# Editing a minibinder against AmmeMemoRadiSam system protein A

Target, from Oceanospirillales (possibly one domain of the protein): MAPISSTESPLTPALQQQLLQLARRAISQGCQQETLRPPPTDALEPPLRVPTAGFVTLTQQGQLRGCMGSLEARRPLAEEIVEDACSAAFRDPRFPPLTGEELPRTRIEISLLSPLEAVAAECREALLAQLRPGVDGLLIESGGNQATFLPQVWEQLPEGDRFLDHLLRKAGLNPARWPEPMNAYRYQVHHFSEPAPG

Starting binder, 88 residues: MSLWELDFEFWREYQKRYPYSFIVEVSYEEVKRYMKELMKEFKRFLKERGREDLIERYAEFVEERLEFLKKFGKFIMEFPASSGLERL

Folding the sequences together gives this model.
């Protein structure tokens, strides 16, 4: 099985830069209490029109300043990023609304989820065999109970059995009894950031 | 100091206790529970600084943002984490 590089992105560097600039403009205009309207869908390059799940993370000097996004690929990528950027900057309940004075010190990171790929889930061992620690996010679903862990969670739960046990509990499922039916999906997250300030 | 300056300083000190973070999908109810616990700590922080006068305004701010989030169901958010993720 060929390894998947965590630094690879489905977007060209030019398109990545366009999304980062769009996120920054959205936040800048939100600091002025204006709403940025994203470009019309037919004016976007094709990859930016694809419904894509993602999230935006804001940091200052390496510390979290806001983070918001969605697992659902429900709207064109450009629209998703505008919404996520504004939510991270102004709607994260943990932080005050971002100010214009903060903006030069704020770094924007965009993270995009790959499409969900169904994987074998007939038993615990079959599912564990499908997972690549540090690489795969995992979404599980059984009978209306659903949860996901993004790939970063492996840093805290590097062993597959523990990763899966915690995810089952998060979904409201019993780790001691394999659910039937069980549906499982893996995905990756690709991220790109603005250059570090100054 | 304004409420926002105090909130920023509180959060900076709070994050020092959690030297790393993780990104997860959360529901509105999970965020609400998390914010209720965080709010207890922030109220203590305000009291230590003689700013109990800001507690109600802070609570209103948090409720307003939770109402906004309620419309969207589930979210991806980054959380500072203790070294003990097994407690989740």
């Amino acid at each position: 099985m060929a390894p998947i590089s965590s630094t690879e992105s489905p977007l060209t560097p030019a398109l990545q830069q366009q999304l980062l600039q769009l996120a920054r403009r959205a936040i800048s205009q939100g600091c002025q209490q204006e709403t940025l309207r994203p470009p019309p869908t037919d004016a976007l390059e094709p990859p930016l029109r694809v419904p894509t799940a993602g999230f935006v993370t804001l940091t200052q000097q390496g510390q979290l300043r806001g983070c918001m996004g969605s697992l659902e690929a429900r709207r064109p990528l450009a629209e998703e990023i505008v919404e996520d950027a504004c939510s991270a900057a102004f709607r994260d309940p943990r932080f005050p609304p971002l100010t214009g004075e903060e903006l030069p010190r704020t770094r924007i990171e965009i993270s995009l989820l790959s499409p969900l790929e169904a994987v074998a889930a007939e038993c615990r061992e079959a599912l564990l065999a499908q997972l690549r620690p540090g690489v795969d996010g995992l979404l599980i679903e059984s009978g209306g109970n659903q949860a996901t862990f993004l790939p970063q969670v492996w840093e805290q739960l590097p062993e597959g059995d523990r990763f899966l046990d915690h995810l089952l509990r998060k979904a409201g499922l019993n780790p001691a009894r394999w659910p039937e039916p069980m549906n499982a999906y893996r995905y990756q997250v690709h991220h790109f950031s603005e250059p570090a300030p100054g | 100091m304004s409420l926002w300056e105090l909130d920023f300083e509180f959060w900076r000190e709070y994050q020092k206790r959690y030297p790393y973070s993780f990104i997860v999908e959360v529901s509105y109810e999970e965020v609400k529970r998390y914010m209720k616990e965080l709010m207890k700590e922030f109220k203590r922080f305000l009291k230590e600084r003689g700013r109990e006068d800001l507690i109600e305004r802070y609570a209103e701010f948090v409720e307003e943002r939770l109402e906004f989030l309620k419309k969207f169901g589930k979210f991806i958010m980054e959380f500072p984490a203790s070294s003990g993720l097994e407690r989740l």

The site includes the target's Phe90 to Pro97 stretch, strand residues Phe55 and Leu64 to Ser70, and a patch around Gln152. The binder meets it with three helices, two strands and a terminal loop.

All structures and effects here come from computation, with no experimental measurement. Each design edits the incumbent, the best binder so far, and is compared with it.

## 1. Positions 35 and 79

The binder takes aspartate in place of Met35, which rests on target Pro93 and Arg94, and tyrosine in place of Phe79, which grazes Arg94. Predicted affinity decreases sharply, and no reliable complex emerges. Burying a charge against proline may be costly, though either edit could be responsible.

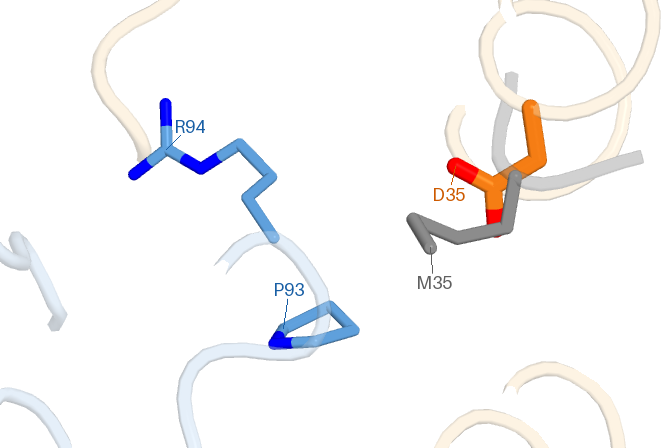
Aspartate in place of Met35 near target Pro93 and Arg94, with the old side chain gray, the new one orange and target residues blue. These views use one predicted model apiece and draw its polar contacts as dashes; the description keeps to bonds found in a majority of the models.

## 2. Positions 76 and 77

Phenylalanine goes in place of Ile76 and glutamine in place of Met77, both on the second strand. Ile76 contacts target Phe55, Gly69, Ser70 and Leu71 and hydrogen-bonds with Gly69, backbone to backbone; Met77 touches target Met68.

The result is a large decrease in predicted affinity, with no trustworthy pose. The ring may crowd the strand pairing, or glutamine may suit the nonpolar Met68 poorly.

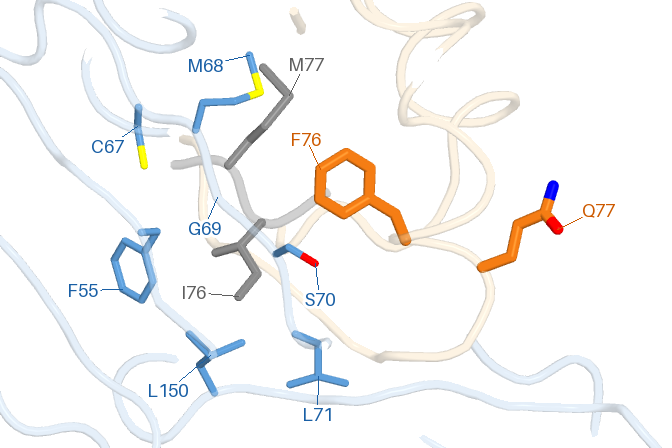
Phenylalanine 76 and glutamine 77 overlaid on the incumbent's pose, near target Phe55 and Cys67 to Leu71.

## 3. Positions 11 and 77

This design has phenylalanine in place of both Trp11, which lies against target Arg94 and Phe95, and Met77, the neighbor of target Met68. Predicted affinity is essentially unchanged, so the incumbent stays. Both rings keep the old contacts, while Phe11 adds target Leu64 and Phe77 adds target Asp92 to Arg94. The edits may be neutral or may offset each other.

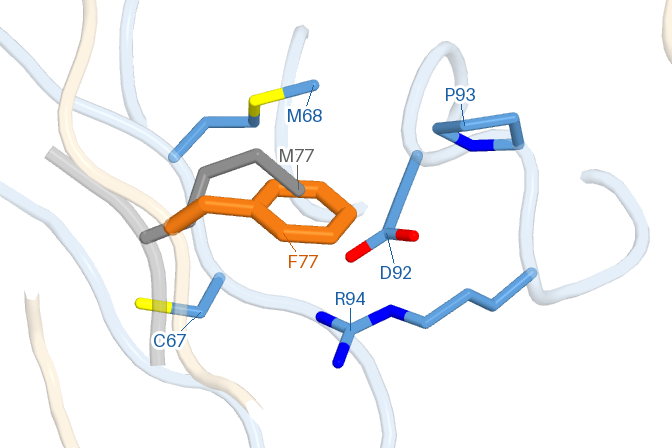
Phenylalanine in place of Met77, with target Met68 and Asp92 to Arg94.

## 4. Position 68

On the third helix, tyrosine goes in place of Phe68, which leans on target Arg91. Predicted affinity increases, and this design becomes the incumbent. The ring still meets Arg91, and its new hydroxyl hydrogen-bonds to target Glu83, the likely source of the gain.

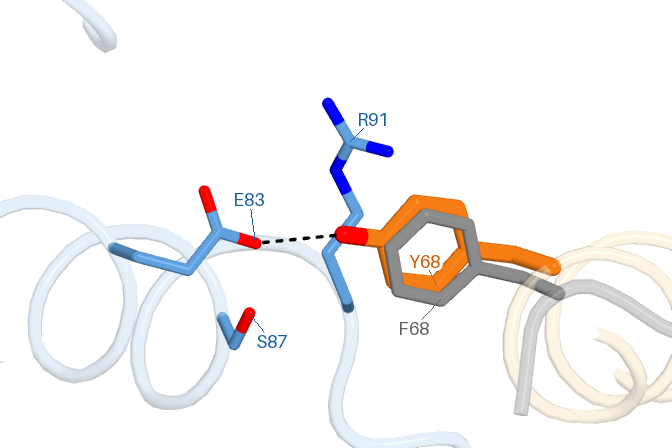
Tyrosine in place of Phe68, with target Glu83, Ser87 and Arg91.

## 5. Position 77

Phenylalanine in place of Met77, beside target Met68, is now tried alone on the Tyr68 incumbent. Predicted affinity decreases. The ring again keeps Met68 and reaches target Asp92 to Arg94, while binder Pro80 gains target Leu64. These added contacts do not explain the loss.

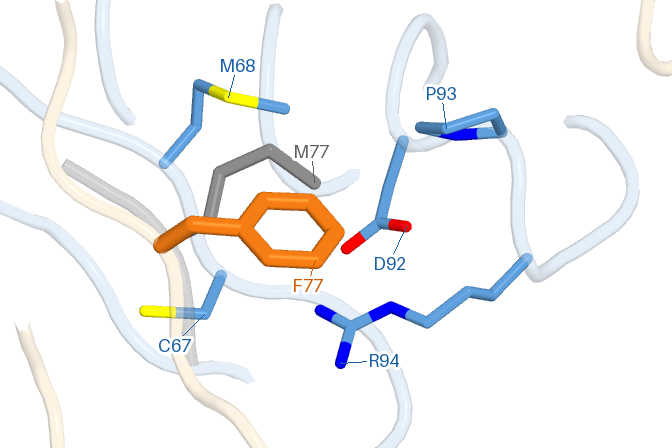
Phenylalanine in place of Met77, near target Cys67, Met68 and Asp92 to Arg94.

## 6. Positions 15 and 88

The edits are methionine in place of Gln15, which hydrogen-bonds to the backbone of target Leu64, and tryptophan in place of Leu88, which touches target Phe149, Val153 and Leu157.

Predicted affinity holds level, and neither edit is kept. Met15 trades the bond for nonpolar contact with Leu64. Trp88 only brushes Phe149, while binder Phe22 picks up Val153, so gains and losses may balance.

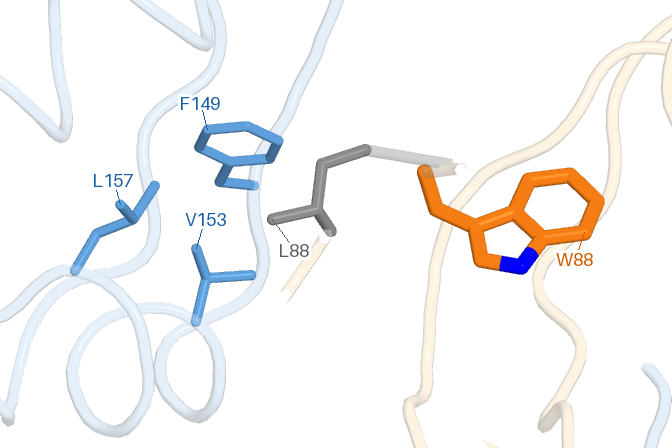
Tryptophan in place of Leu88, with target Phe149, Val153 and Leu157.

## 7. Positions 61 and 65

The third helix receives glutamine in place of both Phe61 and Arg65. Phe61 covers target Phe95 to Pro97. Arg65 hydrogen-bonds to the backbone of target Phe90, Asp92 and Phe95 and touches Arg91, Pro93 and Pro97.

Predicted affinity increases greatly, and both edits carry forward. Binder Gln61 touches only Pro97, while Gln65 keeps all three backbone bonds. On the first helix, Leu3, Trp4 and Asp7 gain target Pro96, Glu102 and Phe95, respectively, though Gln15 loses its bond. Removing a positive charge near target Arg91 may help, as may making room for the first helix; the pair cannot separate these effects.

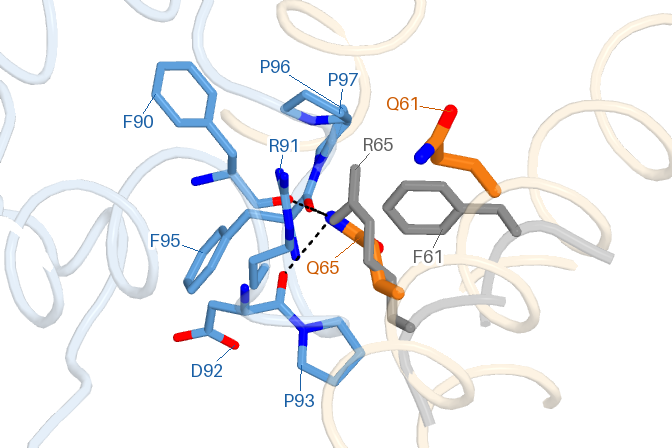
Glutamine in place of Arg65 and Phe61, along target Phe90 to Pro97.

## 8. Positions 35 and 76

Here the binder has tryptophan in place of Met35, against target Pro93 and Arg94, and methionine in place of Ile76, the strand partner of target Gly69. A steep decrease in predicted affinity follows, leaving no credible pose. Tryptophan may be too bulky, or unbranched methionine may support the strand less well.

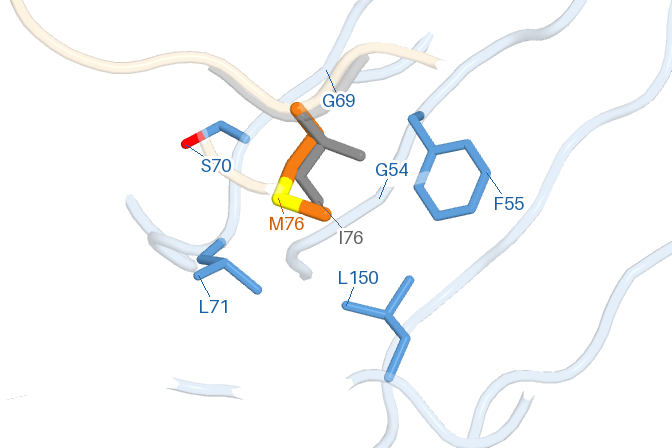
Methionine in place of Ile76, with target Phe55, Gly69 to Leu71 and Leu150.

## 9. Positions 76 and 85

Threonine goes in place of Ile76, beside target Phe55 and Gly69 to Leu71, and tryptophan in place of Leu85, which touches target Leu157.

Predicted affinity stays about the same, and the incumbent stands. Thr76 retains isoleucine's contacts and adds a hydrogen bond to the Leu71 backbone. Trp85 merely skims target Gln156, and binder Leu88 loses target Phe149 and Val153. Threonine probably fits because it branches at the beta carbon, like isoleucine.

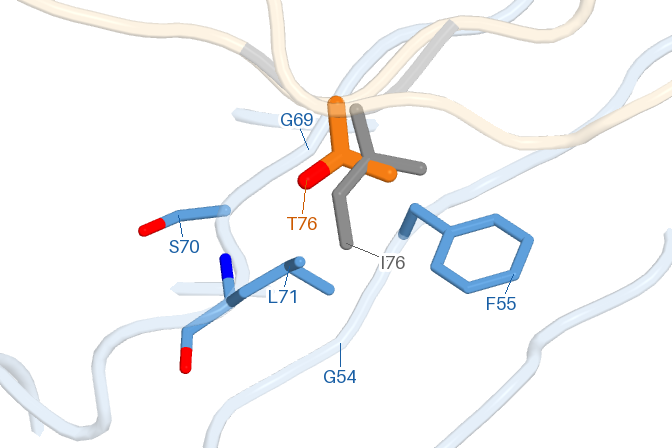
Threonine in place of Ile76, with target Phe55 and Gly69 to Leu71.

## 10. Position 76

The only edit is proline in place of Ile76, whose backbone pairs with target Gly69. Predicted affinity decreases drastically, and the binder cannot be placed with confidence. Proline lacks an amide hydrogen and restricts the backbone, which probably disrupts the pairing.

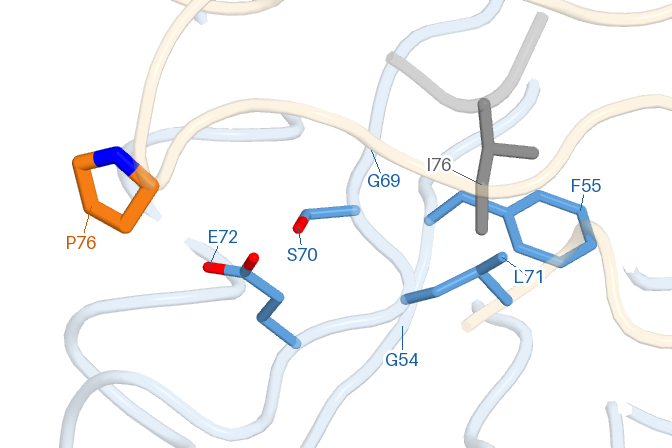
Proline in place of Ile76, overlaid on the incumbent's pose near target Phe55 and Gly69 to Glu72.

## 11. Positions 25 and 65

The binder takes arginine in place of Glu25, which touches target Leu71 and Thr148, and glutamate in place of Gln65, which bonds to the backbone of target Phe90, Asp92 and Phe95.

There is a large decrease in predicted affinity and no dependable pose. Unlike arginine or glutamine, charged glutamate cannot donate hydrogen bonds to backbone carbonyls. That is a plausible cause, but Arg25 may contribute.

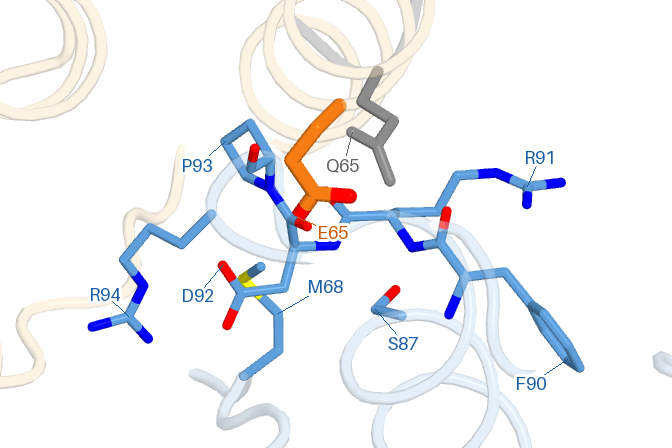
Glutamate in place of Gln65, overlaid on the incumbent's pose near target Phe90 to Arg94.

## 12. Positions 38 and 78

This design puts tyrosine in place of Leu38, which touches target Arg94, and valine in place of Glu78, which contacts target Leu64 and Cys67 and bonds to Arg94 through its own backbone.

Predicted affinity decreases. Both positions keep their contacts, and Tyr38 adds a bond to the Arg94 backbone. Elsewhere, binder Trp11 gains Leu64, but Phe8 loses its bond to target Gln63 and Leu88 loses target Val153. Those losses, or the missing negative charge near Arg94, may be responsible.

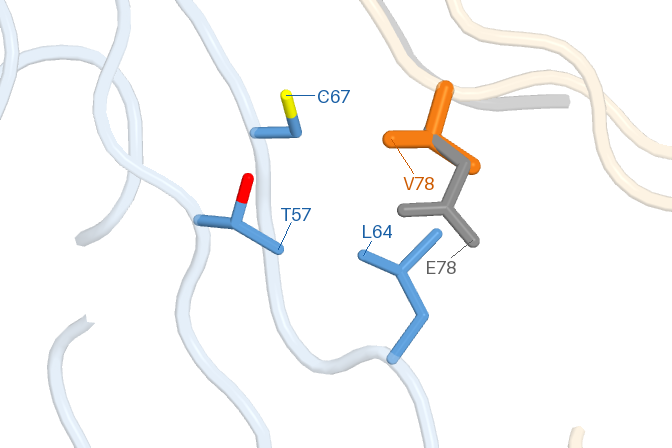
Valine in place of Glu78, with target Thr57, Leu64 and Cys67.

## 13. Position 35

The second helix takes phenylalanine in place of Met35, against target Pro93 and Arg94. Predicted affinity decreases heavily, with no convincing complex. This edit stands alone, so nonpolar character is evidently not enough. Together with the aspartate and tryptophan designs, it suggests a tight space suited to a flexible, uncharged chain.

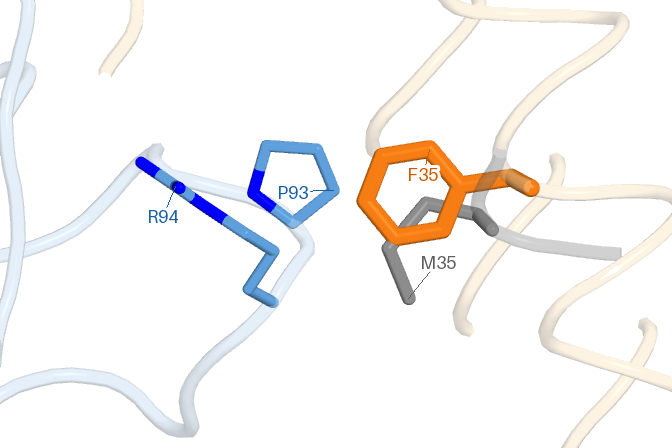
Phenylalanine in place of Met35, with target Pro93 and Arg94.

## 14. Positions 8 and 78

Aspartate goes in place of Phe8, which lies along target Gln60, Gln61 and Gln63, and alanine in place of Glu78, beside target Leu64, Cys67 and Arg94.

The design shows a decrease in predicted affinity. Asp8 gives up the glutamines for a salt bridge with target Arg105, Ala78 keeps the old contacts, and binder Trp4 and Gln15 gain some. Losing the ring may outweigh the bridge, although Glu78 is also missing, as in design 12.

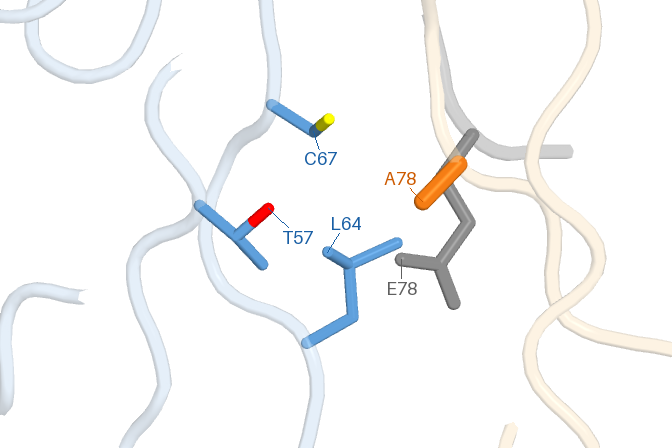
Alanine in place of Glu78, with target Thr57, Leu64 and Cys67.

## 15. Positions 22 and 65

The edits are tyrosine in place of Phe22, which touches target Gln156, and asparagine in place of Gln65, with its three bonds to the target backbone.

Predicted affinity increases, making this the incumbent. Tyr22 still meets Gln156. Asn65 keeps only the Phe90 backbone bond but adds a hydrogen bond to target Arg91. Binder Trp4 gains a bond to target Glu101, while Asp7 loses target Phe95. The shorter amide may fit better, though neither edit can be credited alone.

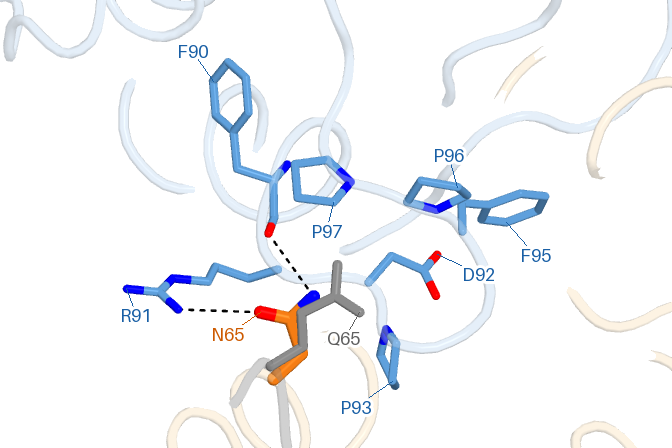
Asparagine in place of Gln65, along target Phe90 to Pro97.

## What the target wants

Design 15 is the best overall, with Tyr22, Gln61, Asn65 and Tyr68. Its modelled interface is confident, and its predicted affinity is far above that of the start.

Final binder: MSLWELDFEFWREYQKRYPYSYIVEVSYEEVKRYMKELMKEFKRFLKERGREDLIERYAEQVEENLEYLKKFGKFIMEFPASSGLERL

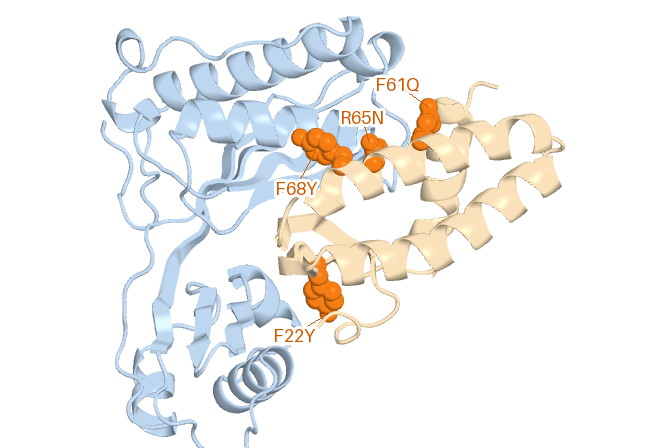
The final complex, with the target pale blue, the binder pale orange and the side chains that differ from the start as orange spheres.

Along target Phe90 to Pro97, the predictions favor methionine at binder position 35 and a neutral amide at 65, together with glutamine at 61. Tyrosine at 68 bridges target Arg91 and Glu83. Beside target Gly69, they favor a beta-branched residue at 76 with its backbone free to pair, followed by Met77 and, less certainly, Glu78. Binder Phe8 and Trp11 supply aromatic packing, and Tyr22 and Ile23 cover the patch around target Gln152, while Leu85 and Leu88 appear more tolerant of edits.

The predictions argue against phenylalanine at 35 or 77 and proline at 76. Paired edits also cast doubt on aspartate or tryptophan at 35, phenylalanine or methionine at 76, and glutamate at 65.